# Reading a Nanobody Interface on a GntR-Family Regulator

The target is a FadR/GntR family transcriptional regulator from *Ruegeria haliotis*, possibly a single domain of it.

Target sequence: MPENFQSKEQLEDAANSLQVLPSGSTSRDVLDALSEMIEAEGLRIGDRLPPEVAIARQLGIGRAKVREALTSWQSMGIVVRNKKAGTRLAA

Starting nanobody, numbered sequentially along the chain: QVQLQESGGGLVQPGGSLRLSCAASGSSVSSYVLGWYRQPPGKQREWVATIESGGTIYYADSVKGRFAISRDNAKNTVYLQMNDLKPEDTAVYYCNAQDDDDSSWGQGTQVTVSS

The two are predicted to dock like this:
Amino acid sequence: MPENFQSKEQLEDAANSLQVLPSGSTSRDVLDALSEMIEAEGLRIGDRLPPEVAIARQLGIGRAKVREALTSWQSMGIVVRNKKAGTRLAA
Amino acid sequence: QVQLQESGGGLVQPGGSLRLSCAASGSSVSSYVLGWYRQPPGKQREWVATIESGGTIYYADSVKGRFAISRDNAKNTVYLQMNDLKPEDTAVYYCNAQDDDDSSWGQGTQVTVSS
Repeated sequence: MPENFQSKEQLEDAANSLQVLPSGSTSRDVLDALSEMIEAEGLRIGDRLPPEVAIARQLGIGRAKVREALTSWQSMGIVVRNKKAGTRLAA
Repeated sequence: QVQLQESGGGLVQPGGSLRLSCAASGSSVSSYVLGWYRQPPGKQREWVATIESGGTIYYADSVKGRFAISRDNAKNTVYLQMNDLKPEDTAVYYCNAQDDDDSSWGQGTQVTVSS
């Protein structure tokens, strides 16, 4: 079984570990929640994260806040983003 | 700033149906992503269903095939039709309206599914 294969259903299931955030949560709060998801789901370098829309749904916040958080991690080399391949953990 | 008010909760037997409504005021919701969330007793609030401004719909696996979300932009209202209700659906149900930066929550409506 390939360890890096992740179906749409598996990505949605991983997003289910995200807890709803309070109103006014920051992009740092989003990153903390994503870190907890990564640890809880056992995600490794090369694994995909759930799509932005799924993350926003689970956290109960706007997509722009999620995008801001992921862009920050991309600039730090923590994720790589590709329009077709989505967001993957890089460090 | 949008304000949200849920209604339609109540006590229902397993297998029954309820329809929740969420009326918005203060702003038109036509451009908002609208959703329903629930908080079961002693648990964290969890996502149930979402309808995007363009009409795309998503459901949590636990409710897929039983619940239907819809929106009526002319009435500034979002609905949740709940069918084949189960005891595990017991929760306070919250309406949520999201723009790009933030979200607004209603006060919640209690749904209790019990024999």

Every structure below, and every rise, fall or absence of change in affinity, is a computed estimate rather than a measurement.

## Position 98 and the G60–G62 loop

The first variant is Y58D + Q98F. In the parent, Y58 in CDR2 rests against the target's helix residue R57, and Q98 in CDR3 sits against I61 in the target's G60–G62 loop. Predicted affinity stays level, so the parent is kept. D58 forms a salt bridge with R57, and F98 spreads over V53, A56, R57, G62 and R63. However, Y37 loses its contact with G60 and D100 its packing against A64, which may offset the gains.

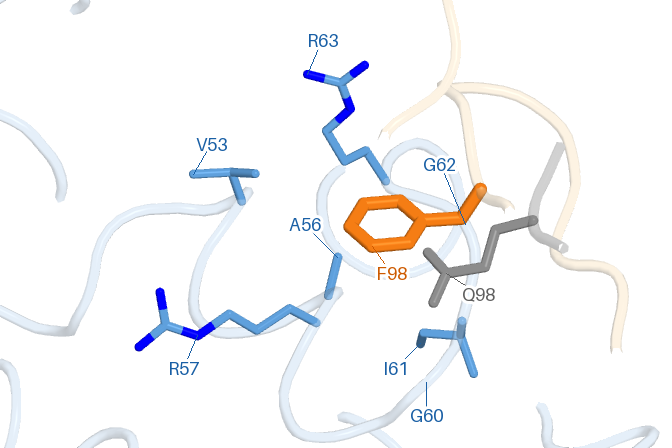
Q98F, with the old side chain in gray, the new one in orange and target residues including V53, R57, I61 and R63 in blue. Here and below, any dashes link polar atoms that lie close in one sampled model; the text goes by what most predictions agree on, which may be fewer bonds.

Next comes V33D + Q98I + D102H. V33, in CDR1, has no lasting contact with the target; Q98 lies on I61; D102, in CDR3, only grazes G62. Predicted affinity rises, and all three mutations pass into the parent. D33 now makes a salt bridge with the target's R63, I98 covers both G60 and I61, and H102 still only grazes G62. D99 and D100 also gain backbone hydrogen bonds to R63, and D100 a salt bridge to it. Acids facing an arginine plausibly help, though the three changes cannot be separated.

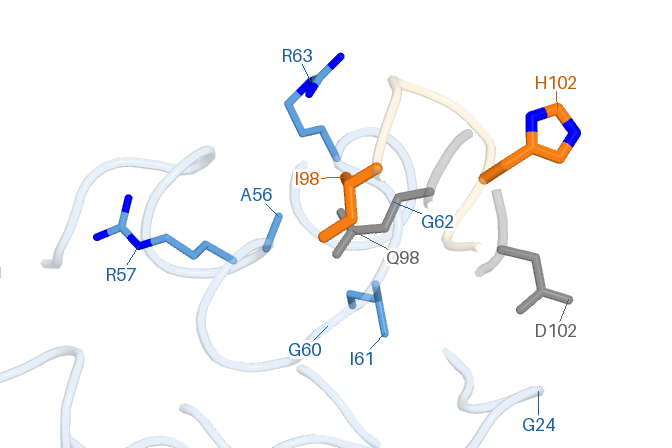
Q98I and D102H, drawn with target residues including G60, I61, G62 and R63.

## The CDR3 loop and its flanks

The variant T50N + N96Q + D101N touches two loops. T50, in CDR2, lies against R57; in CDR3, N96 brushes G60 and D101 brushes G62 and A64. Predicted affinity falls sharply, and the parent stands. N50 keeps the R57 contact, and the side chain of Q96 gains a hydrogen bond to the backbone of G60. Yet D99 and D100 lose their backbone bonds to R63. The longer Q96 may push the loop out of place, but the other two mutations could contribute.

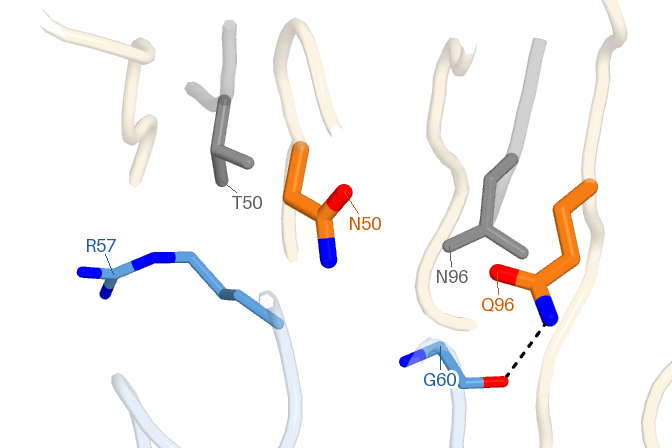
N96Q and T50N, shown with the target's R57 and G60.

I98Y + D100E follows. I98 covers G60 and I61, while D100 is a hub: its backbone bonds to R63 and A64, and its side chain forms salt bridges with R63 and R67. Predicted affinity drops a long way, leaving the parent unchanged. The model settles on no reliable arrangement, so the new contacts cannot be read. Both new side chains are larger, and may simply not fit.

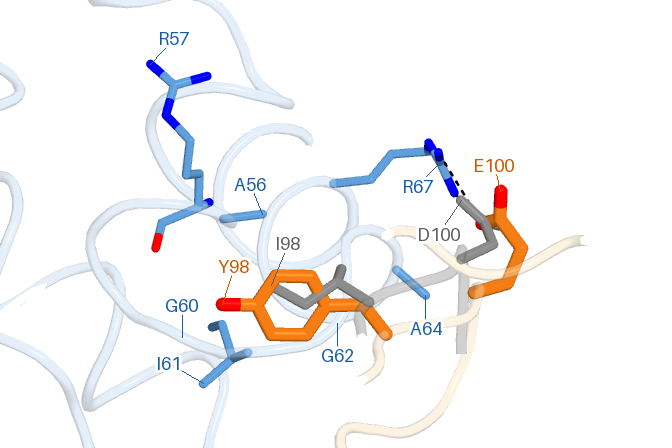
I98Y and D100E, with target residues including G60, I61, A64 and R67.

In N96T + S103G, N96 again brushes G60. S103, near the end of CDR3, uses its side chain to hydrogen-bond the backbone of G60 and also rests on I61. Predicted affinity falls heavily; the parent remains. Neither T96 nor G103 holds a lasting contact, and I98 loses its grip on I61. Glycine has no side chain with which to replace the serine's bond, a likely part of the loss.

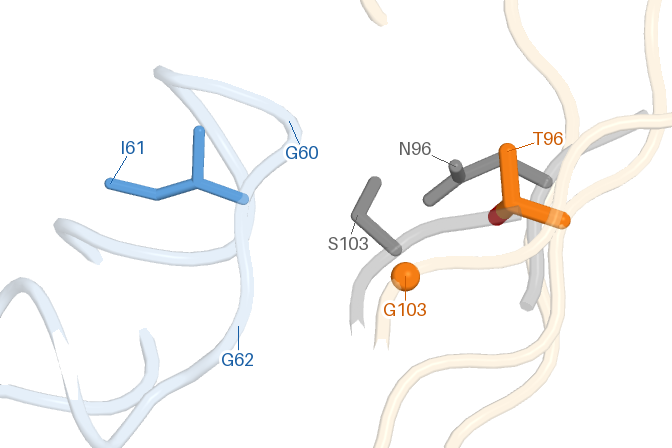
S103G and N96T beside the target's G60, I61 and G62.

## R57 and the neighboring loop

Y58D + I98L revisits two positions. Y58 rests on R57, and I98 on G60 and I61. A large fall in predicted affinity follows, so neither mutation is kept. D58 does form a salt bridge with R57, but it also sits near E12, another negative charge. L98 keeps I61 and loses G60, and D99 drops its backbone bond to R63. The repulsion from E12 may cost something, as may the reshaped leucine contact.

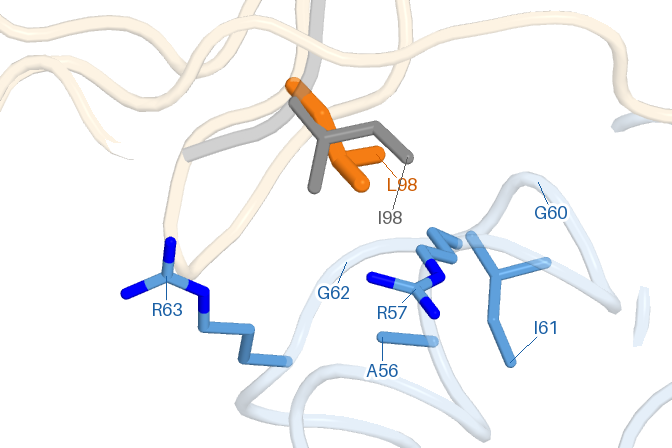
I98L, drawn with target residues including R57, G60, I61 and R63.

The variant D33S + Y58H + S103N alters all three binding loops. D33 holds R63 by a salt bridge, Y58 lies on R57, and S103 bonds to G60's backbone while resting on I61. Predicted affinity is far lower, and the parent is retained. S33 makes no lasting contact, H58 stays on R57, and N103 keeps the bond to G60 but not the packing on I61. D99 and D100 also let go of R63. Losing the negative charge at position 33 is a probable contributor, not a proven one.

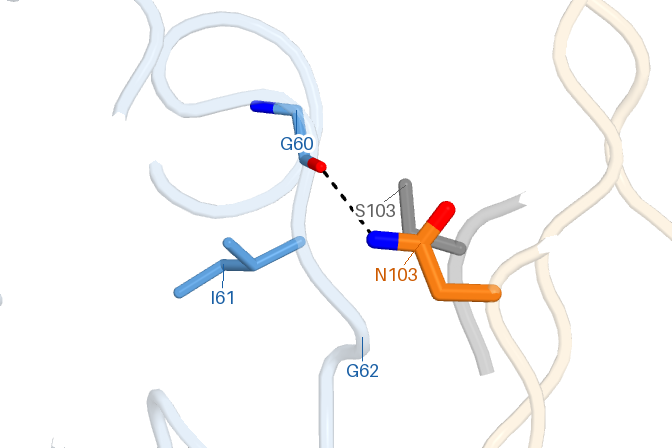
S103N, shown with the target's G60, I61 and G62.

## The acidic run of CDR3

N96Y + D99W + D101L changes three CDR3 residues. N96 brushes G60, D99 bonds to R63 backbone to backbone, and D101 skims G62 and A64. Predicted affinity collapses, and the parent carries on. No dependable pose emerges, so there are no new contacts to interpret. Swapping two acids for bulky, uncharged side chains beside a basic surface is a plausible cause.

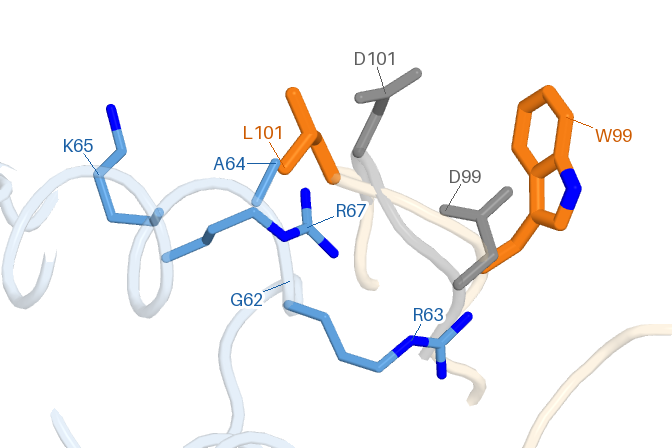
D101L and D99W, with the variant laid onto the earlier design's pose, near target residues including R63, A64 and R67.

S31Y + D99W + D100V reaches from CDR1 to CDR3. S31 has no steady partner, D99 bonds to the backbone of R63, and D100 holds R63, A64 and R67 as before. Again predicted affinity falls steeply, with the parent unaltered. Y31 finds no partner, W99 skims G62, and V100 only skims G62, A64 and K65. D33 also loses its salt bridge with R63. Valine cannot replace the charge of D100, which probably matters here.

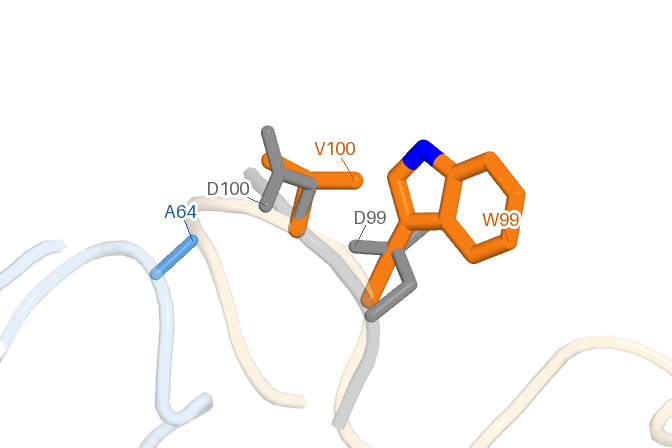
D100V and D99W, with the old binder laid onto the new pose, beside the target's A64.

In E52N + I98K, E52 of CDR2 lightly touches V53, and I98 covers G60 and I61. Predicted affinity falls, plainly though less severely, and the parent stays. N52 has no lasting contact; K98 keeps I61 but not G60. The D33 salt bridge and the D99 backbone bond, both to R63, disappear. A positive lysine near the target's arginines may be unfavorable.

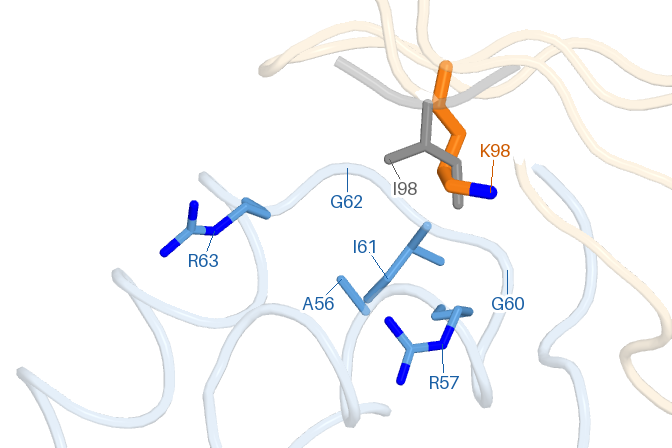
I98K, with target residues including R57, G60, I61 and R63.

## CDR2 over R57

T56S + Y58Q stays within CDR2. T56 has no lasting contact, and Y58 rests on R57. Predicted affinity rises, and both mutations join the parent. S56 still touches nothing steadily, and Q58 merely grazes R57. The contacts do not explain the gain; at most, they suggest that the tyrosine's packing was dispensable.

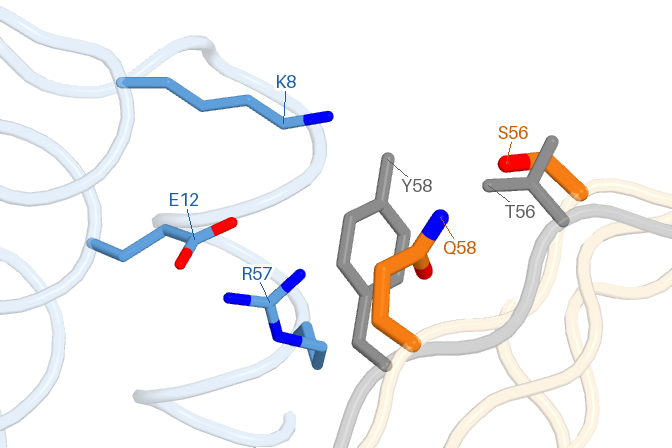
Y58Q and T56S, shown with the target's K8, E12 and R57.

D33E + T50Y starts from that updated parent. D33 forms its salt bridge with R63, and T50 lies against R57. Predicted affinity falls, so the parent is not replaced. Both contacts survive: E33 still pairs with R63, and Y50 still rests on R57. Meanwhile I98 loses I61. The added size of either side chain may disturb the fit, even with its own contact intact.

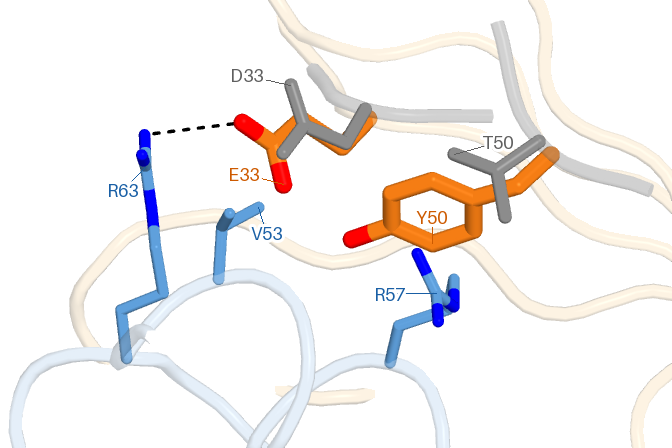
D33E and T50Y, near the target's V53, R57 and R63.

## The CDR3 contacts with R63 and A64

S31R + D100N + S103F combines a CDR1 change with two in CDR3. S31 has no steady contact, D100 is the hub to R63, A64 and R67, and S103 bonds to G60 and rests on I61. Predicted affinity plunges, and the parent holds. The model offers no trustworthy pose to interpret. Asparagine lacks the charge for D100's salt bridges, and phenylalanine cannot make serine's side-chain hydrogen bond; either could contribute.

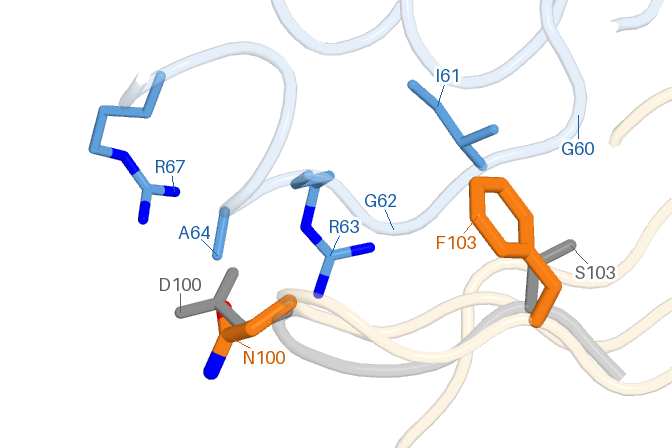
D100N and S103F, with the variant laid onto the earlier design's pose, near target residues including G60, I61, R63 and R67.

For D99T + D101P, D99 contributes its backbone bond to R63, and D101 grazes G62 and A64. The result is a large drop in predicted affinity and no change of parent. T99 loses its steady contact, while P101 skims G62 and K65. D100 loses its backbone bonds to R63 and A64 and its salt bridge with R63, gaining only packing on G62 and a side-chain bond to R63's backbone. Proline's rigidity may disrupt the loop.

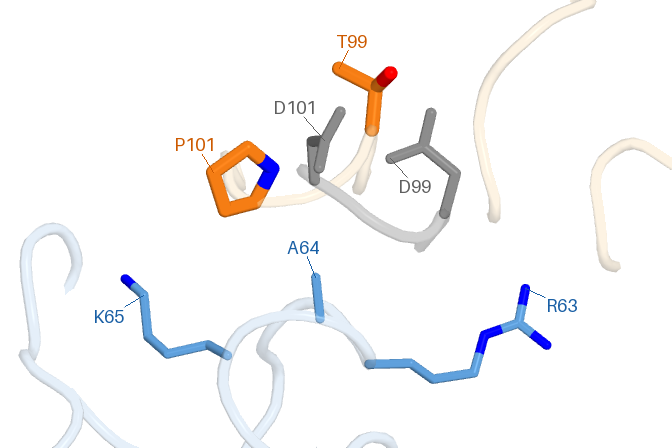
D101P and D99T, drawn with the target's R63, A64 and K65.

E52T + D99R pairs CDR2 with CDR3. E52 lightly touches V53, and D99 bonds to the backbone of R63. Predicted affinity falls, and the parent keeps its place. T52 has no lasting contact, and R99 only skims G62. D33 and D100 lose their salt bridges with R63, and S103 its bond to G60. An arginine brought close to R63 would repel it, a reasonable partial explanation.

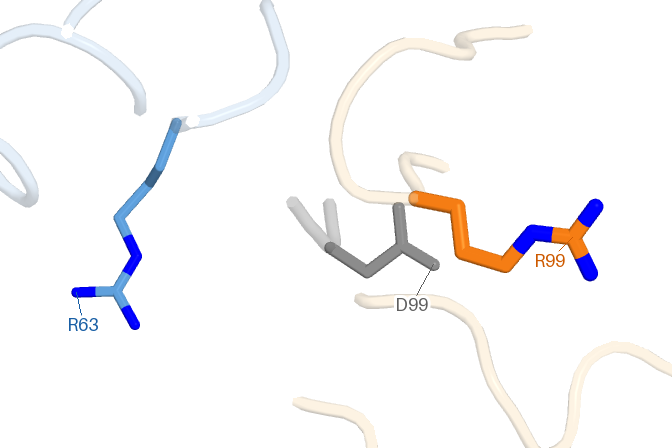
D99R, shown with the target's R63.

## The edges of CDR1 and CDR2

S31K + T50Q returns to positions 31 and 50. S31 has no lasting contact; T50 rests on R57. Predicted affinity rises, and both mutations are carried forward. K31 still has no steady partner, while Q50 stays on R57 and E52 now packs against V53. The longer, polar glutamine may suit this edge of the helix, but K31's share is unknown.

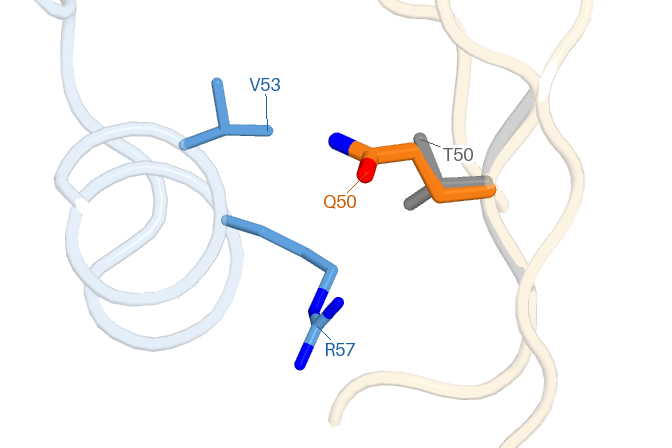
T50Q, with the target's V53 and R57.

## The complete interface

This last parent is the best design overall, with a large predicted gain in affinity over the start. It carries S31K, V33D, T50Q, T56S, Y58Q, Q98I and D102H.

Final nanobody: QVQLQESGGGLVQPGGSLRLSCAASGSSVSKYDLGWYRQPPGKQREWVAQIESGGSIQYADSVKGRFAISRDNAKNTVYLQMNDLKPEDTAVYYCNAIDDDHSSWGQGTQVTVSS

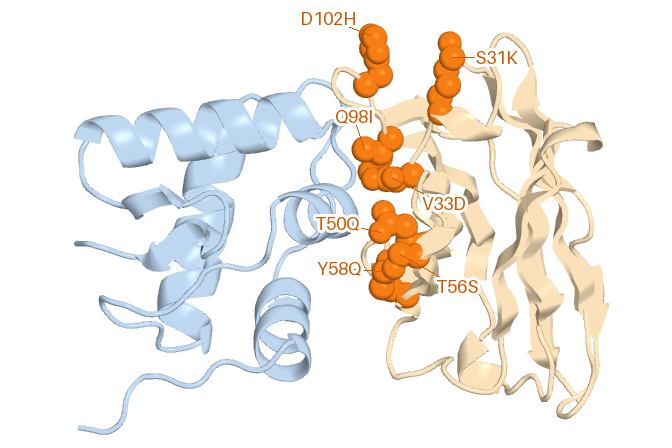
The whole complex, with the target in pale blue, the binder in pale orange and the side chains that differ from the start as orange spheres.

## What this target wants from a binder

The predictions favor acids facing the target's basic helix. D100 is central, pairing with R63 and R67; every replacement tried, including glutamate, comes with a large predicted fall, though always alongside other mutations. D99 matters through its backbone bond to R63, and W, T and R all accompany losses. At position 33, aspartate is favored over serine and glutamate, again with partner mutations present.

Against G60 and I61, the predictions favor a compact, greasy isoleucine at position 98; Y, L and K each appear in weaker variants. S103 should stay small and able to hydrogen-bond: asparagine keeps the bond to G60, yet its variant still fails to hold affinity in the model. N96 and D101 touch little, but every variant that changes them does much worse, so they are best left alone.

Over R57, glutamine is favored at positions 50 and 58, although each arrived with a second mutation. E52 is worth keeping beside V53. In the framework, Y37, R45 and W105 meet V20, and W47 covers R57. D61 remains near the target's D13, an unfavorable pairing that no variant tests. Above all, avoid removing CDR3's acids, placing positive charge at positions 98 or 99, or forcing bulk into this closely fitted loop.